Biochemist: Which surface of the target does this binder cover? The target is a bacterial four helix bundle protein and the binder is a nanobody, numbered sequentially rather than by an antibody scheme.

Target: MKDFKKLIVWQKSMALVKDIYLLSKLLPQEEKYGLISQITRAAISIPSNIAEGSSRHSAKDFKRFLEIALGSSFELETQLLLIRELELIDKELTLIVERTCEVQKILQGLMSKLIK

Starting binder: EVQLVESGGGLVQPGGSLTLSCAASGFTSSPLYMAWYRQAPGKKRELVAGILSAGGTGYMDSVKGRFTISRDNAKNSVYLQMNSLRAEDTAVYYCATGPDGIMFYHGQEDEDTLWGQGTLVTVSS

Predicted structure:
């Protein structure tokens, strides 16, 4: 049985959640129930779905949860790019965006390996 | 064709330092994950350290604080700085990555793993 905590993509997505929570503290307070809520939910969903998918017996079920995690990562990337475009934070976001894209690439590679 | 070429191995006394290098070529894009493994005589090959293209690193417990992995994405090269070397660090060190430069878990070793030729490190007085 593979321990989901040993998956590199899970470890990276957990680190990404920490990055996003720190970033959310820099957003304007009026975004509390809007953008802050959305980006933290999207970030948390990534490792959550990786972990749930790893509990499934079939590769098909595992892939379905990885697809959900990937969708959440695209949502998160979009929200980060929106934050940058709207200049809501006076902080360079290049590294966080790169880390988000890194998670996406690992998810896509894993899904490809699971089902031919 | 994809190639991983290690260099920098040699003979060093206990407590000494050594820097290993691994140059990657033939990939369509920079490998997302690269790692160092080692194999001591008569033992199984084991993960030493890994690094992601965005800079995230991981180490086996016995080398934490002594070894540092780094990379130069422009040169597609990864480095292992080994300090405070001990006799138990004697091994052949291998650079590794997965297909398309991707691995899914630390210590991954399967038929698809891409290996360099290895470079010998000997720690002896």
């Amino acid at each position: 049985m593979k321990d989901f905590k040993k998956l590199i993509v899970w470890q990276k997505s957990m680190a990404l959640v920490k990055d996003i929570y720190l970033l959310s503290k820099l957003l304007p307070q009026e975004e509390k129930y809007g953008l802050i809520s959305q980006i933290t939910r999207a970030a948390i969903s990534i490792p959550s779905n990786i972990a749930e998918g790893s509990s499934r017996h079939s590769a098909k079920d595992f892939k379905r949860f990885l697809e959900i995690a990937l969708g959440s990562s695209f949502e998160l990337e979009t929200q980060l790019l929106l934050i940058r475009e709207l200049e809501l934070i006076d902080k360079e976001l290049t590294l966080i965006v790169e880390r988000t894209c890194e998670v996406q690439k690992i998810l896509q590679g894993l899904m490809s390996k699971l089902i031919k | 064709e994809v190639q991983l070429v290690e260099s920098g191995g040699g003979l060093v006394q206990p407590g000494g330092s050594l820097t290993l290098s691994c140059a990657a070529s033939g990939f369509t894009s920079s490998p997302l994950y690269m790692a160092w493994y080692r194999q001591a005589p008569g033992k199984k090959r084991e993960l030493v350290a890994g690094i992601l293209s965005a800079g995230g690193t991981g180490y086996m417990d016995s080398v934490k604080g002594r070894f540092t992995i780094s990379r130069d994405n422009a040169k597609n090269s990864v480095y292992l700085q080994m300090n405070s070397l001990r006799a138990e660090d004697t091994a052949v060190y291998y650079c590794a990555t997965g297909p398309d430069g991707i691995m899914f878990y630390h210590g991954q070793e399967d038929e698809d793993t891409l290996w360099g030729q290895g470079t010998l490190v000997t720690v002896s007085s």

Structural biologist: It covers a mostly helical patch formed by stretches near the two ends of the target chain. There, the target's hydrophobic I8, I106 and L110 lie among Q11, E102 and several lysines. All structures here are computed, and each effect reflects how a predicted interface is rated, not a measurement.

Biochemist: With the starting binder as the working design, what should H106L in CDR3 do to complex formation?

Structural biologist: Complex formation is predicted to be disfavoured. The binder's H106 rests against target I8 and hydrogen-bonds to target Q11, whereas the mutant cannot be placed reliably. Leucine's side chain cannot make that bond, which may explain the loss.

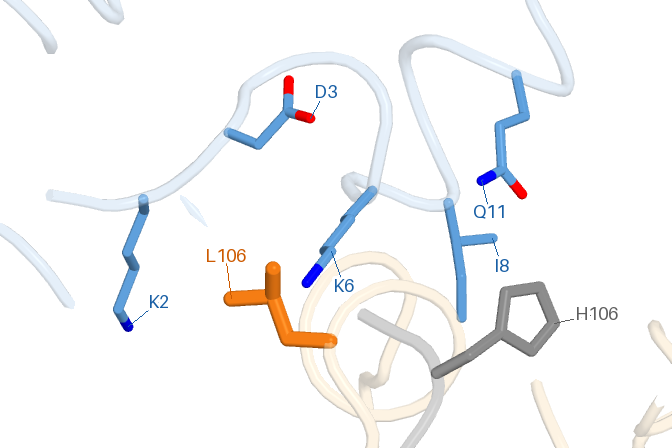
H106L overlaid on the earlier pose near target K6, I8 and Q11, with the old side chain gray, the new one orange and target residues blue. Throughout, dashed lines are the polar contacts of just the one model drawn; a bond that most other predictions lack is treated as absent in the text.

Biochemist: Does L32Y in CDR1 improve binding?

Structural biologist: No, predicted binding declines. Leucine lies against target E102, K105 and I106, and with tyrosine no dependable pose emerges. The ring may be too bulky for that spot.

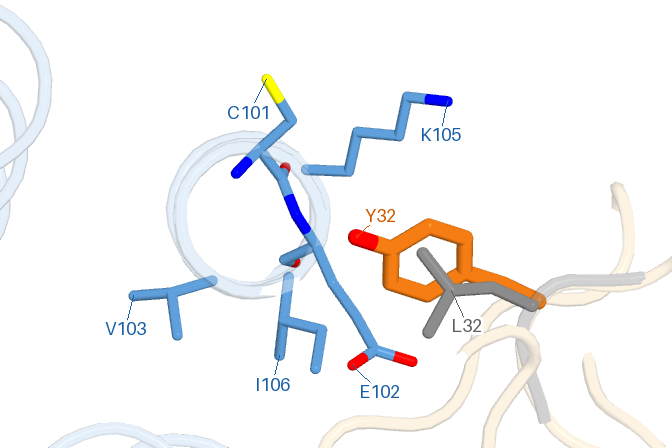
L32Y overlaid on the earlier pose, near target E102, K105 and I106.

Biochemist: Is binding increased, decreased or unchanged by A54E in CDR2?

Structural biologist: Increased, in the prediction. Alanine only grazes target L95, R99 and E102, while glutamate forms a salt bridge with target K12. That attraction apparently outweighs the nearby like charge of target E102. A54E joins the working design.

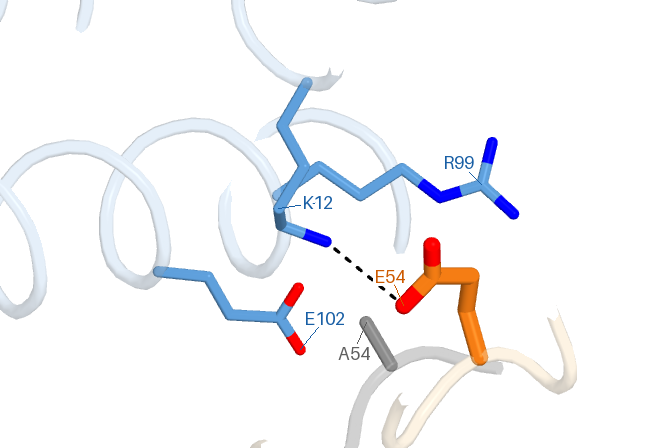
A54E with target K12, R99 and E102.

Biochemist: Is binding diminished by Y105D in CDR3?

Structural biologist: Yes, it is predicted to fall sharply. Tyrosine touches target M1 in the working design, and the mutant has no convincing placement. A short, charged side chain probably cannot replace the ring's packing.

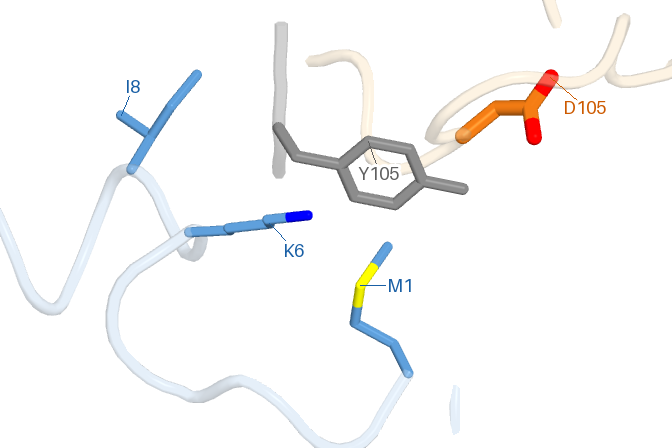
Y105D overlaid on the earlier pose, near target M1, K6 and I8.

Biochemist: Does the CDR2 mutant G58H bind less well than the working design?

Structural biologist: No, it is predicted to bind better, so G58H is carried forward. Neither residue touches the target consistently. Elsewhere, binder S53 gains a hydrogen bond to target E102, and binder Y105 settles against target K6. The effect may be indirect, though the contacts don't show how.

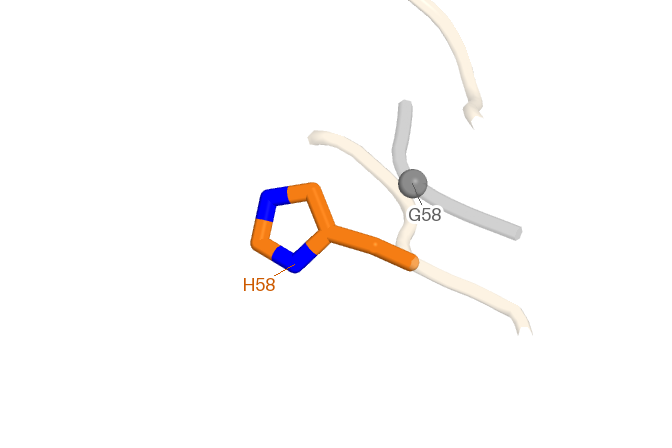
G58H, with no target residue close enough to draw.

Biochemist: Would you keep or drop F104G in CDR3?

Structural biologist: Drop it; modelled binding suffers badly. Phenylalanine nestles against target I106, G109, L110 and K113, while its backbone hydrogen-bonds to that of target I8. Glycine yields no reliable pose, probably because it removes the packing and loosens the loop.

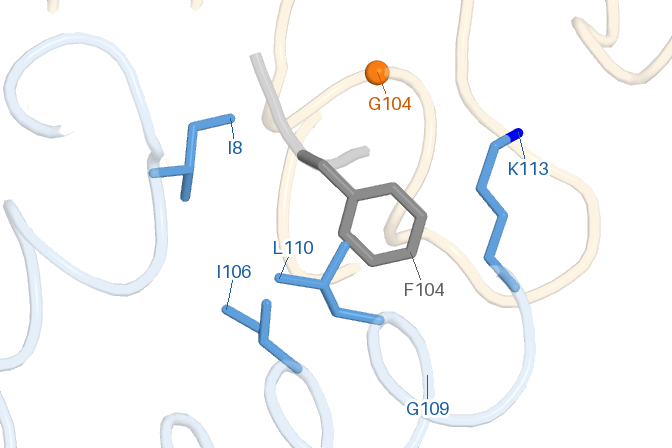
F104G overlaid on the earlier pose, near target I8, I106, G109, L110 and K113.

Biochemist: What is the forecast for complex formation with Y105R?

Structural biologist: It is predicted to be strongly disfavoured. Tyrosine now lies against target K6 and L7, but the mutant's placement is uncertain. Arginine lacks the ring, and its positive charge may suit this lysine-rich stretch poorly.

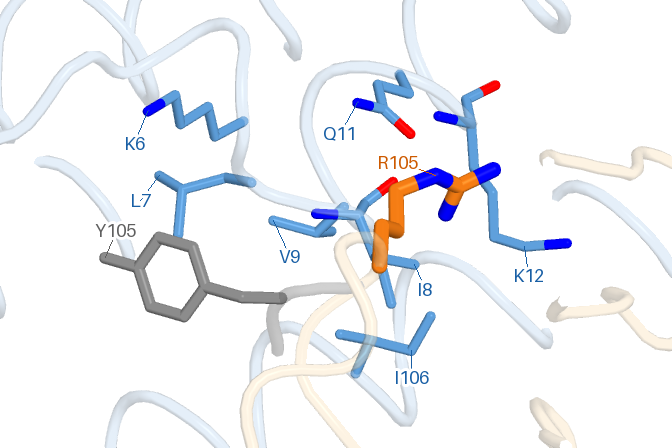
Y105R overlaid on the earlier pose, near target K6, L7 and I8.

Biochemist: Compared with the working design, does F104Y improve binding?

Structural biologist: No, computed binding declines. Tyrosine keeps the backbone bond to target I8 and all the same packing partners, and binder H106 even gains packing and a backbone bond with target K6. The contacts don't explain this decline.

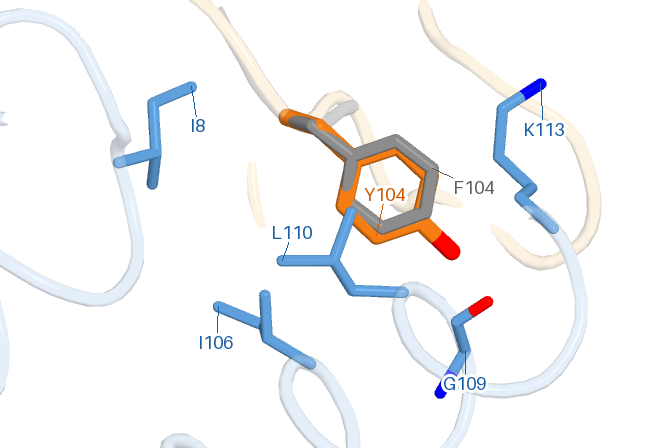
F104Y with target I8, I106, G109, L110 and K113.

Biochemist: How would you classify the effect of Q108Y in CDR3?

Structural biologist: Predicted binding is greatly decreased. Glutamine just brushes target K113, and tyrosine finds no lasting contact. Binder S53 gains a hydrogen bond to target K12, and binder H106 gains packing and a backbone bond with target K6, so the cause of the loss is unclear.

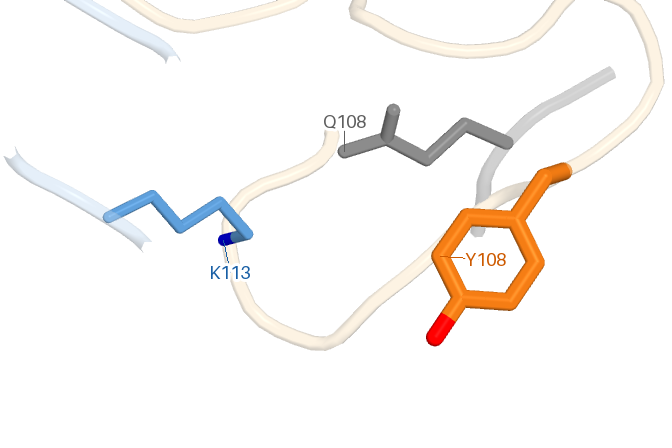
Q108Y with target K113.

Biochemist: Does S53R in CDR2 diminish binding?

Structural biologist: Yes, it is expected to. Serine's hydrogen bond to target E102 becomes a salt bridge. Binder L32 also gains contact with target K12, but binder I102 loses its packing against target I106. Accommodating the long arginine may cost more than the bridge returns.

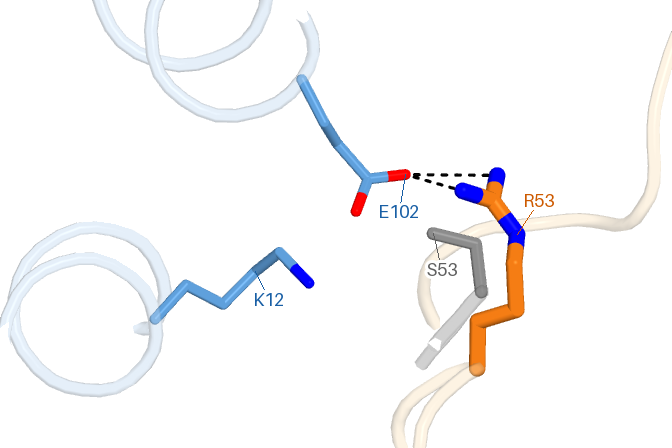
S53R with target K12 and E102.

Biochemist: Does the E54F mutant bind less well?

Structural biologist: Yes, far less well in the prediction. The change removes the salt bridge to target K12, and no trustworthy pose remains. This charged patch seems to suit glutamate better than either alanine or a large hydrophobic ring.

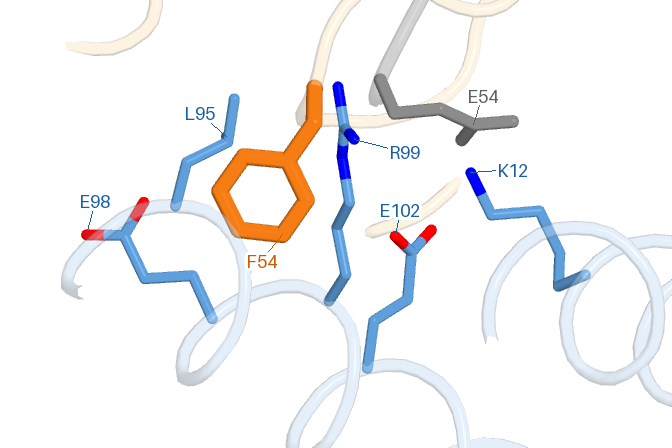
E54F with target K12, L95, R99 and E102.

Biochemist: Is Y105I one to keep or drop?

Structural biologist: Drop it; predicted binding suffers heavily. Tyrosine's packing against target K6 and L7 gives way to an uncertain pose. Hydrophobicity alone appears insufficient here.

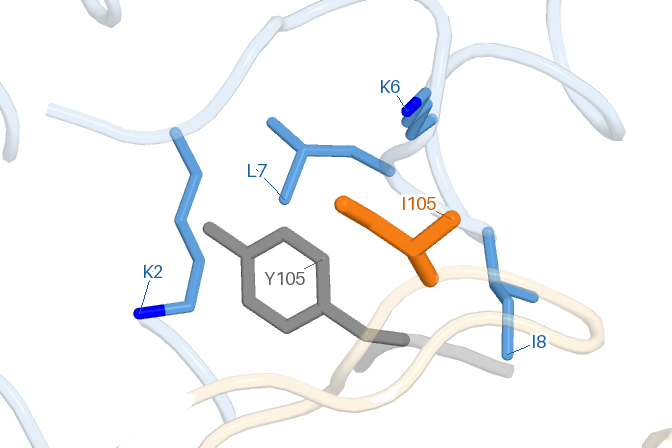
Y105I with target K2, K6, L7 and I8.

Biochemist: How should L32E affect complex formation?

Structural biologist: It is predicted to be disfavoured. Leucine contacts target E102 and I106. Glutamate retains the I106 contact and adds packing and a salt bridge with target K12, but sits close to target E102. With binder E54 already paired with that lysine, another acid may bring more repulsion than benefit.

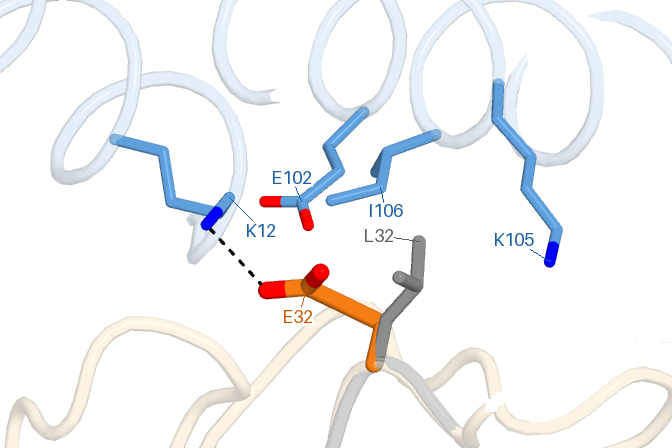
L32E with target K12, E102, K105 and I106.

Biochemist: Is binding improved with F104L?

Structural biologist: No, modelled binding declines. Leucine preserves the backbone bond to target I8 and still touches target L110 and K113, but no longer I106 or G109. Binder Y105 also loses contact with target K6. Leucine probably covers too little of this patch.

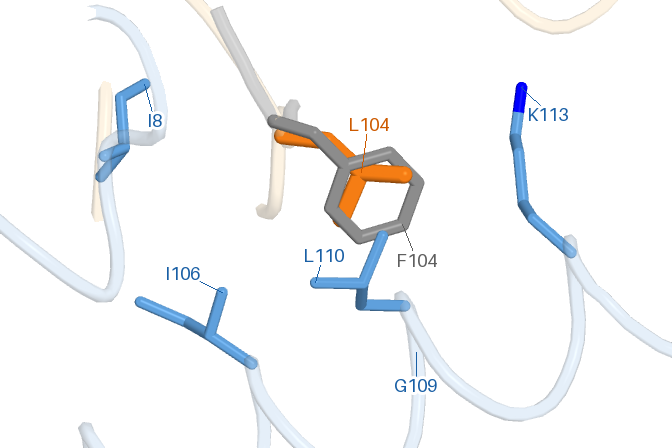
F104L with target I8, I106, G109, L110 and K113.

Biochemist: Does H106E leave binding increased, decreased or unchanged?

Structural biologist: Greatly increased, by prediction, so it enters the working design. Glutamate gives up histidine's contact with target I8, keeps a hydrogen bond to target Q11, and adds packing and a backbone-to-backbone bond with target K6. Binder L52 shifts from target I8 to Q11, binder S53 bonds to target K12, and binder Y105 leaves target K6. Unlike leucine, glutamate can accept a hydrogen bond through its side chain, and its charge plausibly suits the neighbouring lysines.

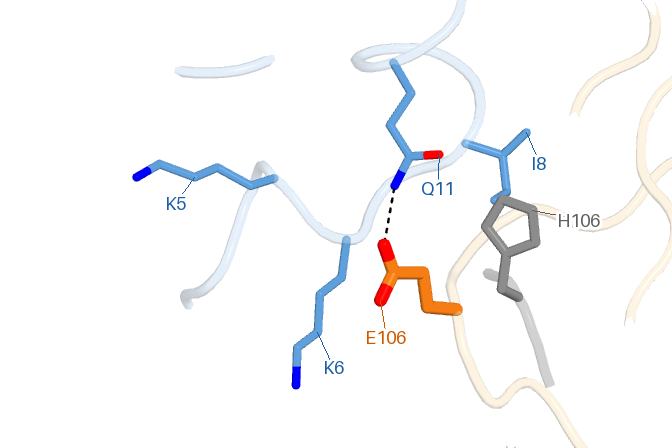
H106E with target K5, K6, I8 and Q11.

Biochemist: Is binding diminished in the Y105F mutant?

Structural biologist: Yes, computed binding drops steeply. Tyrosine rests against target M1 and L7, phenylalanine against target K2 and L7, and binder L52 loses contact with target Q11. Only the hydroxyl is removed, which suggests it matters, though no hydrogen bond from it is evident.

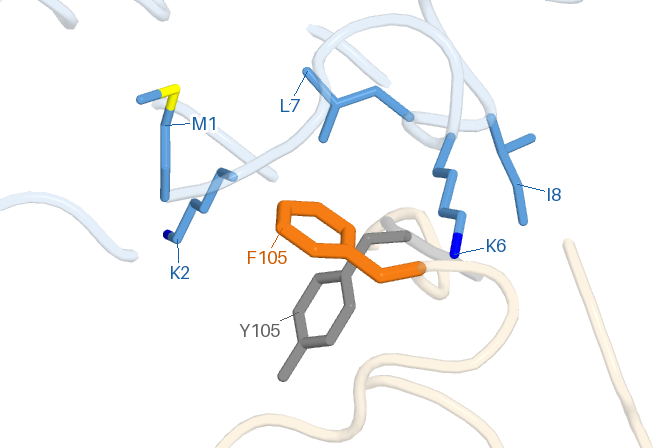
Y105F with target M1, K2, K6 and L7.

Biochemist: Does M103Y in CDR3 bind less well than the working design?

Structural biologist: Yes, it is predicted to bind less well. Methionine only skims target I8 and I106, while tyrosine packs against I8. That firmer contact leaves the decline unexplained.

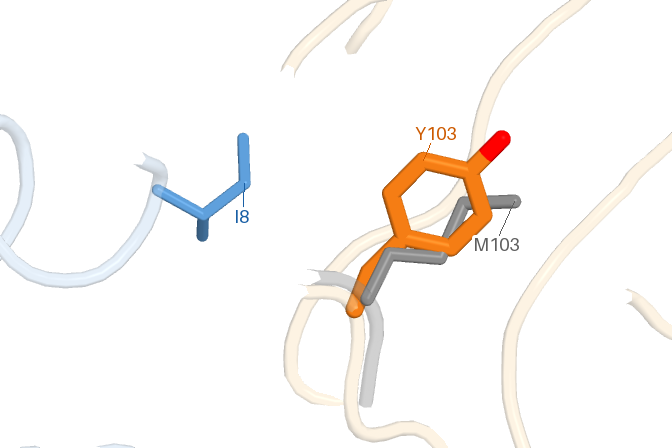
M103Y with target I8.

Biochemist: With H106E in place, would you keep or drop F104Y?

Structural biologist: Either way; predicted binding hardly shifts. Both residues make the backbone bond to target I8 and lie against target I106, G109, L110 and K113. The earlier penalty may depend on the surrounding sequence. The working design retains F104.

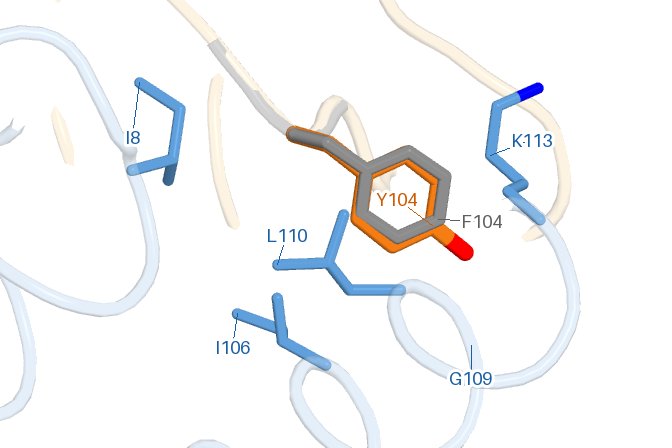
F104Y beside target I8, I106, G109, L110 and K113.

Biochemist: Which design ranks best overall?

Structural biologist: The A54E/G58H/H106E mutant, which has a confidently modelled interface and is predicted to bind far better than the start.

Its sequence: EVQLVESGGGLVQPGGSLTLSCAASGFTSSPLYMAWYRQAPGKKRELVAGILSEGGTHYMDSVKGRFTISRDNAKNSVYLQMNSLRAEDTAVYYCATGPDGIMFYEGQEDEDTLWGQGTLVTVSS

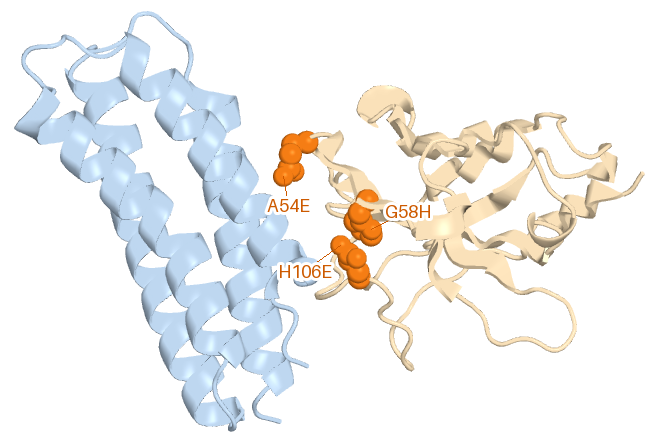
The whole final complex, with the target pale blue, the binder pale orange and side chains that differ from the start as orange spheres.

Biochemist: What does this target want from a binder?

Structural biologist: The predictions favour an aromatic pair in CDR3, supported by well-placed acids. Binder position 104 wants a ring across target I106, G109, L110 and K113, with phenylalanine the more dependable choice. Position 105 wants tyrosine beside target M1 and L7; even phenylalanine is a poor substitute.

Glutamate is favoured at binder position 106, by target K6 and Q11, and at 54, opposite target K12, while binder D110 pairs with target K113. Around these, the binder does best with leucine at 32, a small, polar serine at 53 and histidine at 58, although that histidine makes no steady contact.

The predictions argue against shrinking binder F104, replacing Y105, or putting leucine at 106, arginine at 53 or another acid at 32. They also disfavour the aromatic rings tried at 32, 54, 103 and 108. An added contact, even a salt bridge, seems to help only when it suits its neighbours.